The target is the Complex 1 LYR protein domain-containing protein of Auriculariopsis ampla.

Target sequence: MPPMSGLQREVSALYRRALRMAARKDPAKRADWSTFVRYTFRTRAESVGPRDVGAIEYLMRQGRKQLELYEEESVRNCSVTSEMRAWDDAQRRRSPKDPQR

Starting antibody Fv, numbered sequentially along each chain: VH: DVQLQESGPSLVKPSQTLSLTCSVTGDSITSDFWSWIRKFPGNRLEYMGYVGSSRSPYYNPSLKSRISITRDTSKNQYYLDLNSVTTEDTATYYCANDDLTYWGQGTLVTVSA VL: DIVLTQSPATLSVTPGNSVSLSCRASQSVIANFHWYQQKSHESPRLLIKYANVRHSGIPSRFSGSGSGTDFTLSINSVETEDFGMYFCQQSLSLPYTFGGGTKLEIK

Computed backbone of the complex, before any changes:
Amino acid sequence: MPPMSGLQREVSALYRRALRMAARKDPAKRADWSTFVRYTFRTRAESVGPRDVGAIEYLMRQGRKQLELYEEESVRNCSVTSEMRAWDDAQRRRSPKDPQR
Amino acid sequence: DVQLQESGPSLVKPSQTLSLTCSVTGDSITSDFWSWIRKFPGNRLEYMGYVGSSRSPYYNPSLKSRISITRDTSKNQYYLDLNSVTTEDTATYYCANDDLTYWGQGTLVTVSA
Amino acid sequence: DIVLTQSPATLSVTPGNSVSLSCRASQSVIANFHWYQQKSHESPRLLIKYANVRHSGIPSRFSGSGSGTDFTLSINSVETEDFGMYFCQQSLSLPYTFGGGTKLEIK
């Protein structure tokens, strides 16, 4: 079982890998994939406490399995709701580094 | 590939503890999280909880203190214990992996006096 | 708990025709949404994961769509082996929950 600092590095690495996956999609779909990745990670980060190592490890396994699936060339589309798009637009207008709020 | 098989009694009396075993082959149980699901008469499915490779289990709040999910890595098995059963616990019980891709065949457990 | 409501409860179809099964979530599950088939005396079989990705070995006549709260399973040109129960499942929030099922039966 990795220590907390190692686990946080793994979460950051998974996020960066997910953004790279989005960037490799067809240019017409990249904006939707990027919105999907940002929204999903924000939502999952809000669902756990920073010291809840067991929950974080569980979500990391789920996230790695999901991302491995999305990295397959046959997986080309994702659906983004208007709420997700509006959320993402609002975040980009406020500050690129403002965490949540 | 990964195979799961449930085993245990098919008949349990009210107020007793229902105890089931899931035997996992084709993978180590330390490599994943492992779940129990049950299906009631009438086709209602209920997620019961999971046990992880390194951390505390998760239990559905509907089952509260009645449920315990444990594992034995040396036998590559994990277990369900459900205490103080009633006839409403009559169901087919399934073991499955964490993302519910692999399922056991299911075992019917009847709770009857 | 997130409630999944499937409709219709029963769907009668002549083989060769196409059908759509609906599932609605009581709150957004984003794309953490999956479809299963269960035939009599069998365990559930994963068909579609993450709303629209076909699981390995599943025939191309099965497809999924939707995001957020409204999801659809489509079966093009239904075959006789497709009759049985179909369940939706969400994996966004614990406990995971399932829909009440749609029975697909021969007309």

Every structure here is computed, and every outcome comes from comparing predicted interfaces rather than from measurement.

## Mutant 1

Q: What do heavy-chain S31→T and light-chain L94→F do?

A: Predicted affinity holds steady, so the starting design remains the template. Heavy-chain position 31 hydrogen-bonds to target R61 through backbone, which threonine preserves. Phenylalanine rests against target Y58, which leucine only grazed, but the pair brings no net benefit.

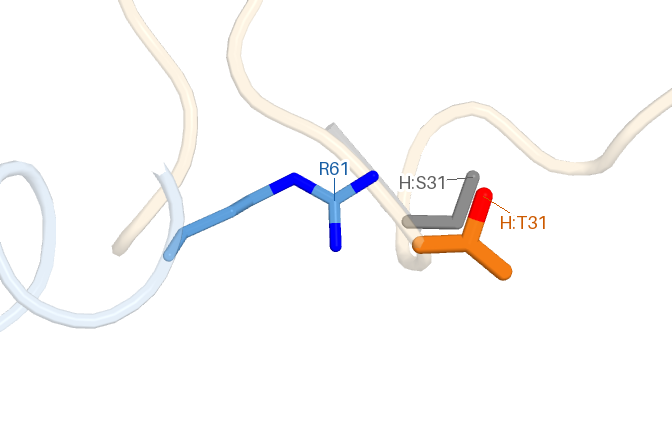
Heavy-chain S31→T beside target R61, with the old side chain gray, the new one orange and the target blue. Dashes in these pictures mark polar contacts in a single prediction; the description keeps to bonds found in a majority of the models.

## Mutant 2

Q: How do heavy-chain R55→W and light-chain Y50→L fare?

A: They come out far behind in the prediction. Light-chain Y50 spans target Q66, L69 and Y70, whereas leucine reaches only L69, and neighbouring light-chain contacts also drop away. Neither residue at heavy-chain 55 touches the target steadily, so the missing aromatic ring is the likelier cause.

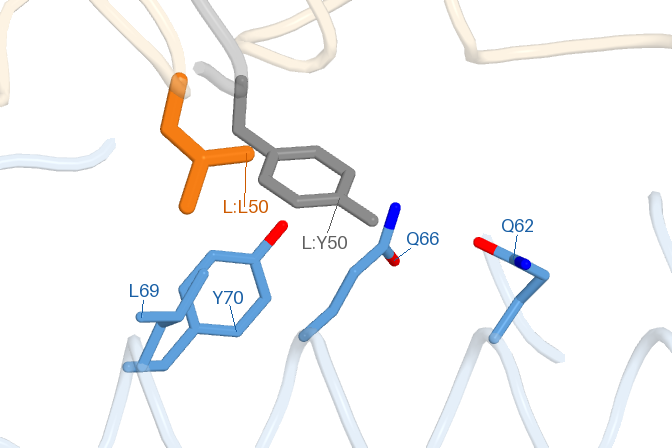
Light-chain Y50→L with target Q62, Q66, L69 and Y70.

## Mutant 3

Q: What happens with heavy-chain P57→I and light-chain N52→F?

A: The prediction is essentially unchanged. Light-chain position 52 trades a hydrogen bond to the backbone of target N77 for packing against N77 and C78, perhaps an even exchange. Heavy-chain position 57 has no stable contact either way.

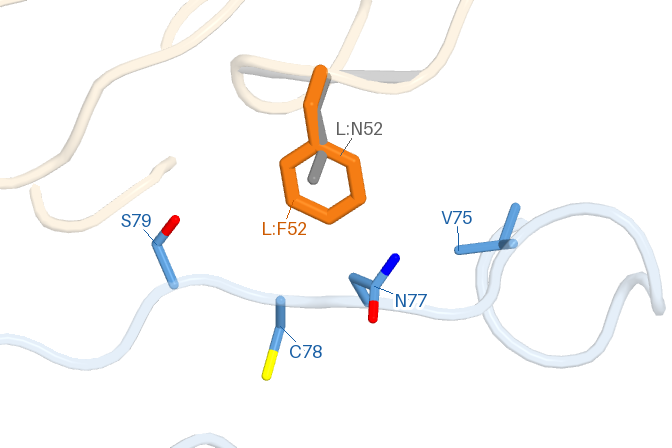
Light-chain N52→F near target V75, N77, C78 and S79.

## Mutant 4

Q: What follows from heavy-chain S31→W and light-chain Y96→S?

A: Predicted binding stays about level. Tryptophan gives up the backbone hydrogen bond to target R61, serine loses tyrosine's hydrogen bond and packing with target Y58, and the salt bridge from heavy-chain D32 to target K65 disappears. The contacts do not explain why this costs so little.

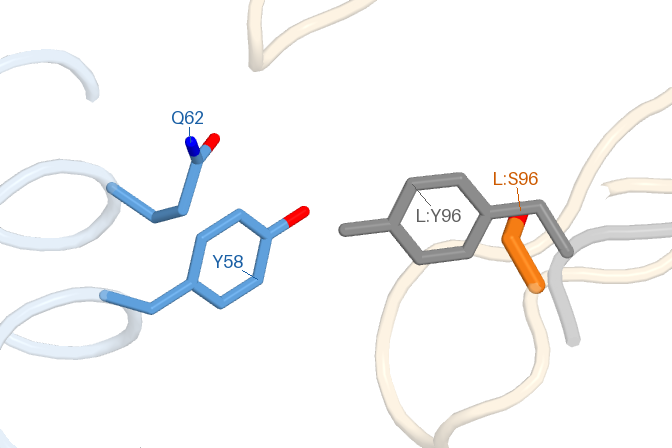
Light-chain Y96→S with target Y58 and Q62.

## Mutant 5

Q: What about heavy-chain S31→E with light-chain K49→W?

A: This mutant ties with the template in the prediction. Glutamate only brushes target R61, while tryptophan lies against target L69 as lysine did. The original hydrogen bond at heavy-chain 31 again looks dispensable.

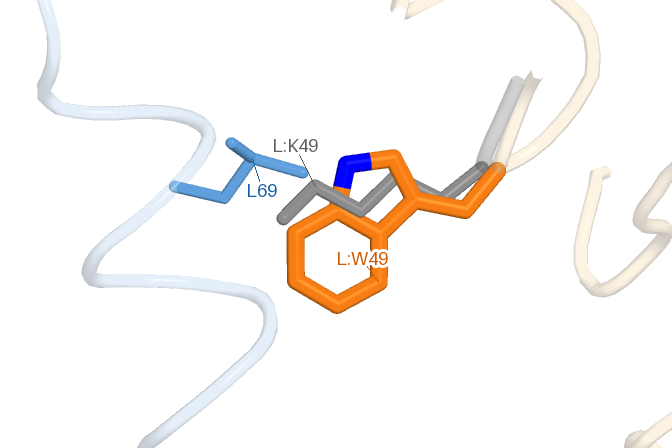
Light-chain K49→W beside target L69.

## Mutant 6

Q: How does a mutant with heavy-chain S53→G and light-chain L94→I compare?

A: Its predicted affinity hardly moves. Isoleucine makes fuller contact with target Y58, and heavy-chain S54, next to the flexible glycine, gains a backbone hydrogen bond to target E57. The starting design is still the template.

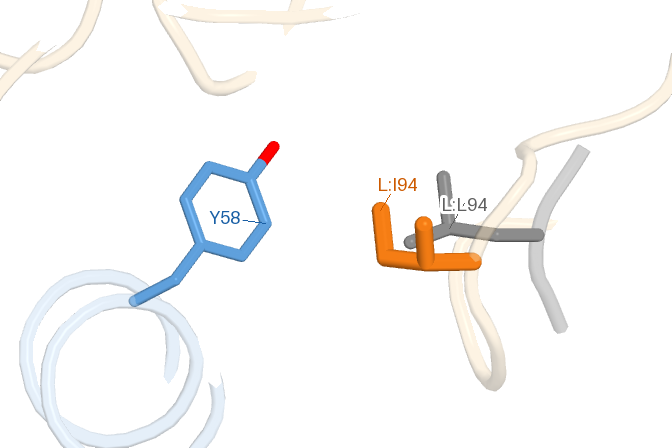
Light-chain L94→I next to target Y58.

## Mutant 7

Q: What is the effect of light-chain I30→Q and Y50→T?

A: Predicted affinity falls steeply, and the antibody cannot be placed reliably. In the template, light-chain I30 nestles among target F36, Y39, T43 and M84, while light-chain Y50 covers target Q66, L69 and Y70. Polar glutamine and small threonine probably suit these largely hydrophobic patches poorly.

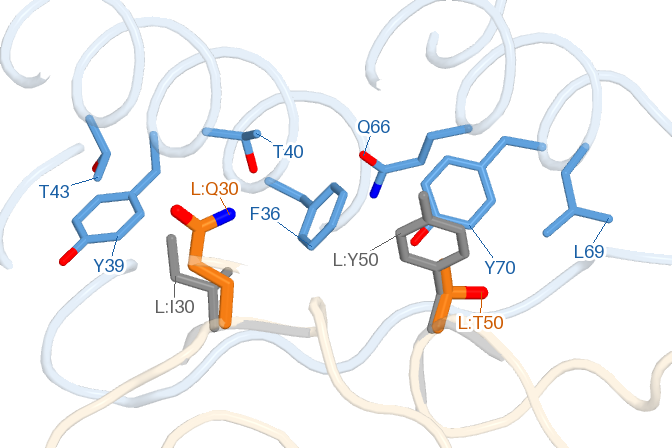
Light-chain I30→Q and Y50→T laid onto the template's pose, near target F36, Y39, L69 and Y70.

## Mutant 8

Q: Where do heavy-chain F33→W and light-chain L94→Y lead?

A: Together they are predicted to impair binding. Tryptophan keeps phenylalanine's contacts with target Y58 and R61, and tyrosine meets target Y58 more fully than leucine, so no lost contact explains the decline. Crowding by the larger side chains is one possibility.

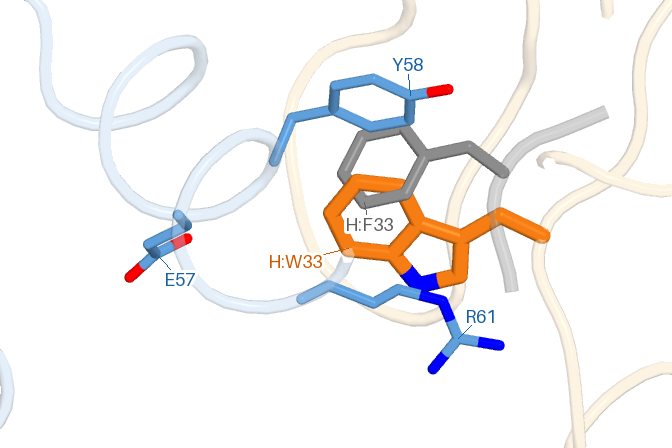
Heavy-chain F33→W with target E57, Y58 and R61.

## Mutant 9

Q: What comes of heavy-chain S53→Y and light-chain L94→D?

A: The mutant lands far behind in the prediction, without a dependable pose. Serine had no steady contact, and leucine merely skimmed target Y58. Tyrosine may lack room, or aspartate may bury a charge; the two cannot be separated here.

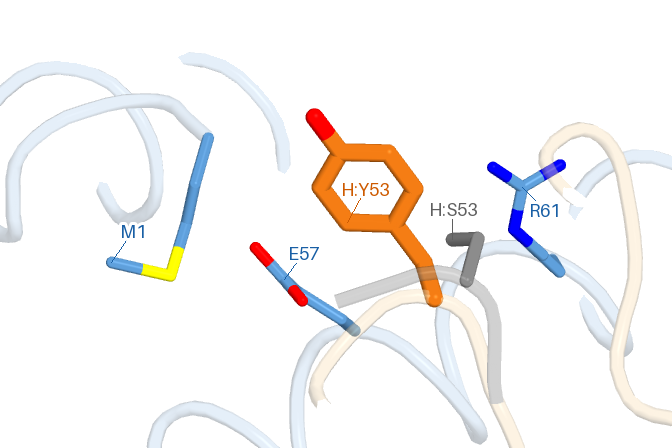
Heavy-chain S53→Y laid onto the template's pose, with target M1, E57 and R61.

## Mutant 10

Q: How do heavy-chain D98→E and light-chain V53→T affect the design?

A: Predicted affinity falls. The longer glutamate keeps the salt bridge to target K65 and adds one to R61, but loses the hydrogen bond to Q62. Threonine, more polar than valine, retains target L69 but lets go of V75. Either loss could outweigh the added charge pairing.

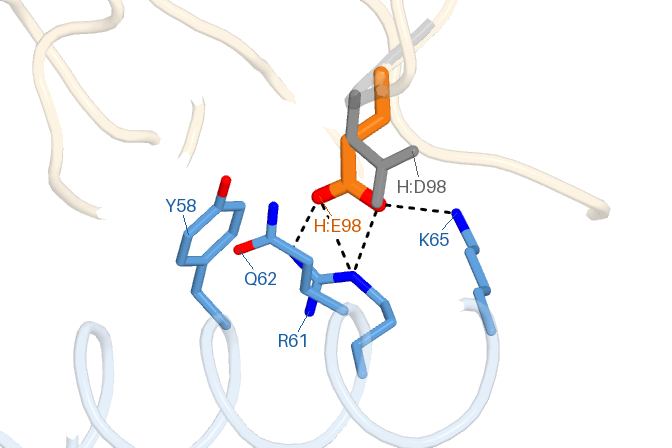
Heavy-chain D98→E among target Y58, R61, Q62 and K65.

## Mutant 11

Q: What if heavy-chain F33→Y accompanies light-chain N52→F?

A: The pair comes out behind in the prediction. Tyrosine still contacts target Y58 and R61, while phenylalanine touches target C78 instead of bonding to N77. Since light-chain N52→F is tolerated in mutant 3, suspicion falls on enlarging heavy-chain F33, which also fits mutant 8.

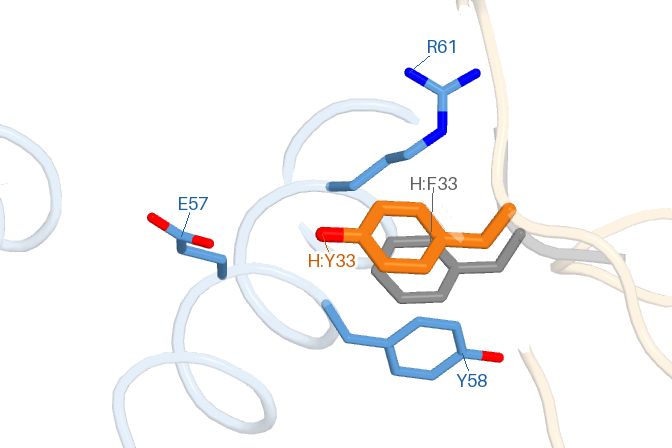
Heavy-chain F33→Y beside target E57, Y58 and R61.

## Mutant 12

Q: What results from light-chain I30→F and A31→F?

A: They are predicted to impair binding severely, and no trustworthy pose emerges. Both original residues sit against target F36, with isoleucine also reaching Y39, T43 and M84. The new rings are hydrophobic but probably too bulky together.

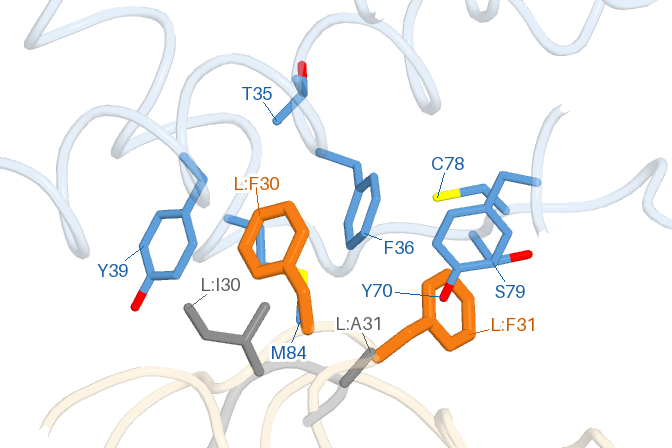
Light-chain I30→F and A31→F near target F36, Y39, Y70 and M84.

## Mutant 13

Q: How do heavy-chain D32→T and light-chain F33→L fare?

A: Predicted affinity rises, and this mutant becomes the template. Threonine exchanges the salt bridge to target K65 for a hydrogen bond and packing with R61. Light-chain position 33 has no steady target contact before or after, but its neighbour N32 gains a hydrogen bond to target R44. Leucine may let that loop settle differently, though neither mutation can be credited alone.

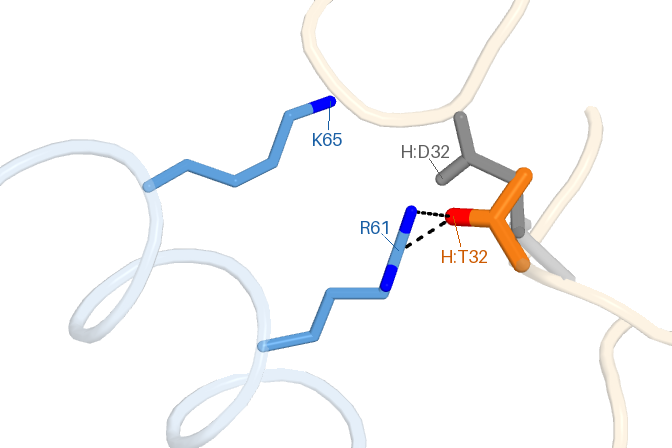
Heavy-chain D32→T with target R61 and K65.

## Mutant 14

Q: What do heavy-chain T32→E and Y50→L do to this template?

A: Its predicted affinity drops. Glutamate replaces threonine's hydrogen bond and packing at target R61 with a salt bridge, and leucine still touches target Y58. Losing either threonine's close fit or tyrosine's broad face could be responsible.

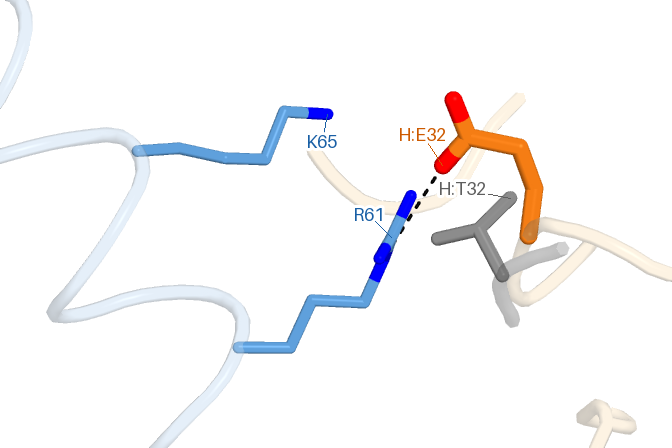
Heavy-chain T32→E near target R61 and K65.

## Mutant 15

Q: What happens when heavy-chain Y50→L is paired with heavy-chain D98→T?

A: Predicted affinity falls sharply, and the pose shifts. In this template, heavy-chain D98 forms salt bridges with target R61 and K65 and hydrogen bonds with Y58 and Q62; threonine merely leans on Y58. Leucine loses steady contact altogether. Removing the charge from this network plausibly accounts for much of the damage.

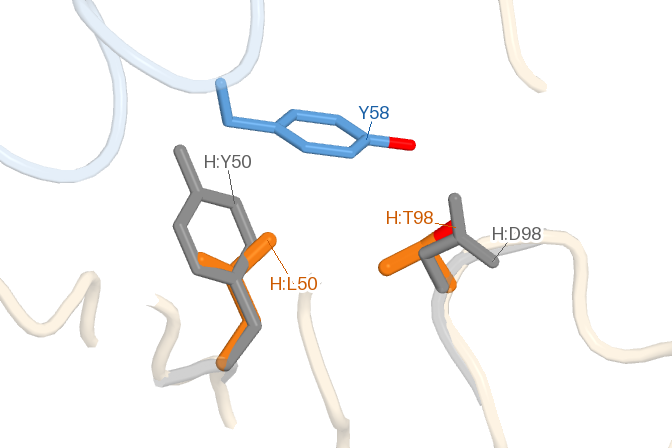
Heavy-chain D98→T and Y50→L with target Y58, the template laid onto the new pose.

## Mutant 16

Q: How about heavy-chain D98→E with light-chain Y96→L?

A: The prediction is about even, and the template stays. Glutamate preserves aspartate's bonds to target Y58, R61, Q62 and K65, suggesting that either acid can serve. Leucine loses tyrosine's hydrogen bond and most of its contact with target Y58, a loss also tolerated in mutant 4.

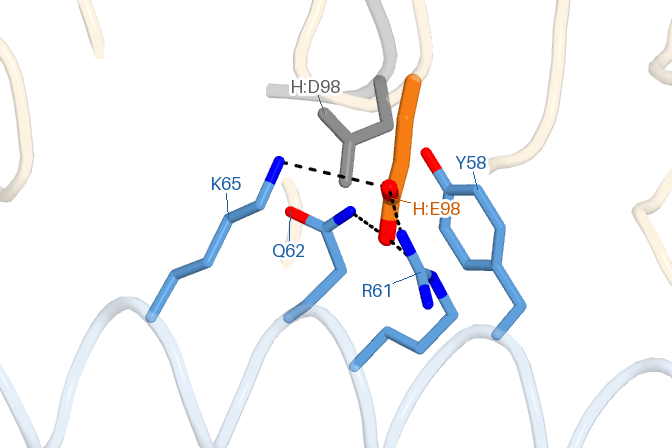
Heavy-chain D98→E with target Y58, R61, Q62 and K65.

## Mutant 17

Q: What follows from heavy-chain T32→D and light-chain N32→Y?

A: The pair is predicted to improve binding and gives the new template. The restored aspartate now forms salt bridges with both target R61 and K65, where threonine reached only R61. Tyrosine replaces asparagine's hydrogen bond to target R44 with packing across T40, R44 and Q66, and hydrogen-bonds to Q66. Charge pairing and wider coverage may both contribute.

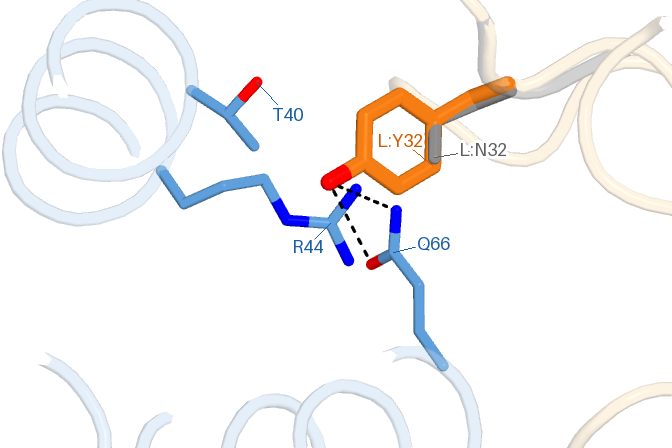
Light-chain N32→Y among target T40, R44 and Q66.

## Mutant 18

Q: What is the effect of heavy-chain Y58→N and L100→F?

A: Predicted affinity is much the same, so neither mutation is kept. Neither position contacts the target steadily, before or after. Elsewhere, light-chain S91 gains a backbone hydrogen bond to target R44 while heavy-chain D98 releases target Y58, changes that may offset each other.

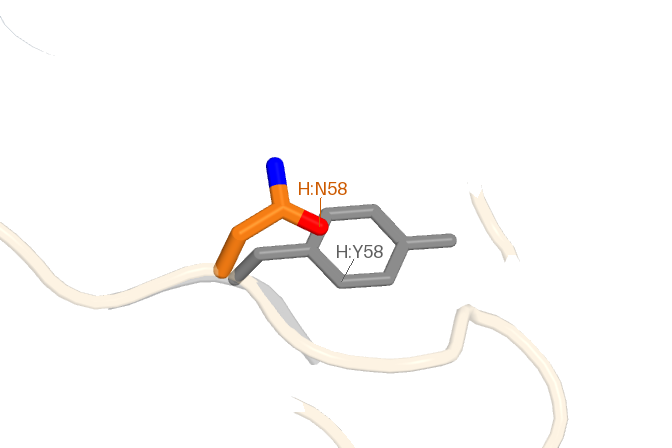
Heavy-chain Y58→N, with no target residue close enough to draw.

## The final design

Mutant 17 is the best overall and comes out ahead of the start in the prediction, with a confidently modelled interface. It carries light-chain N32→Y and F33→L, while heavy-chain position 32 is back to aspartate.

Final sequences: VH: DVQLQESGPSLVKPSQTLSLTCSVTGDSITSDFWSWIRKFPGNRLEYMGYVGSSRSPYYNPSLKSRISITRDTSKNQYYLDLNSVTTEDTATYYCANDDLTYWGQGTLVTVSA VL: DIVLTQSPATLSVTPGNSVSLSCRASQSVIAYLHWYQQKSHESPRLLIKYANVRHSGIPSRFSGSGSGTDFTLSINSVETEDFGMYFCQQSLSLPYTFGGGTKLEIK

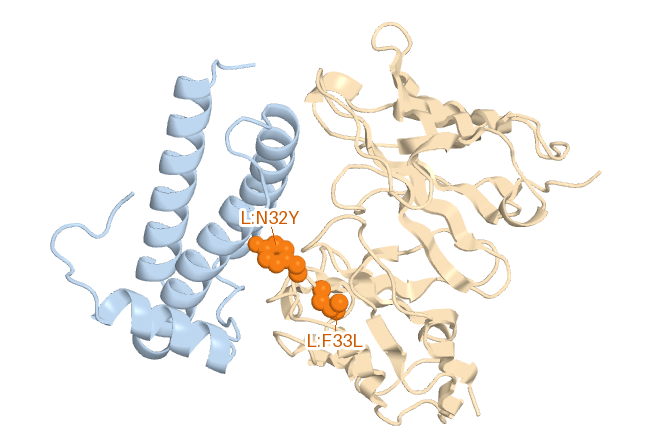
The final complex, with the target pale blue, the binder pale orange and side chains that differ from the start as orange spheres.

## What this target wants

On the heavy chain, the predictions favor acids facing target R61 and K65. Heavy-chain D32 and D98 pair with both, and D99 with K65. Position 98 appears to need its charge, whereas position 32 also accommodates threonine. Heavy-chain F33 and Y50 supply aromatic surfaces against target Y58 and seem best left alone.

On the light chain, they favor compact hydrophobic I30 and A31 at target F36, aromatic Y50 over target L69 and Y70, and nonpolar V53 beside target V75. The preferred design adds light-chain Y32 across target T40, R44 and Q66, with leucine as its neighbour.

Because the mutations come in pairs, individual warnings are inferences. The predictions argue against shrinking Y50 on either chain, enlarging heavy-chain F33, neutralizing heavy-chain D98, putting rings at both light-chain 30 and 31, or combining a bulky heavy-chain 53 with an acidic light-chain 94. Heavy-chain 31 and light-chain 96 look permissive, even though both form hydrogen bonds with the target.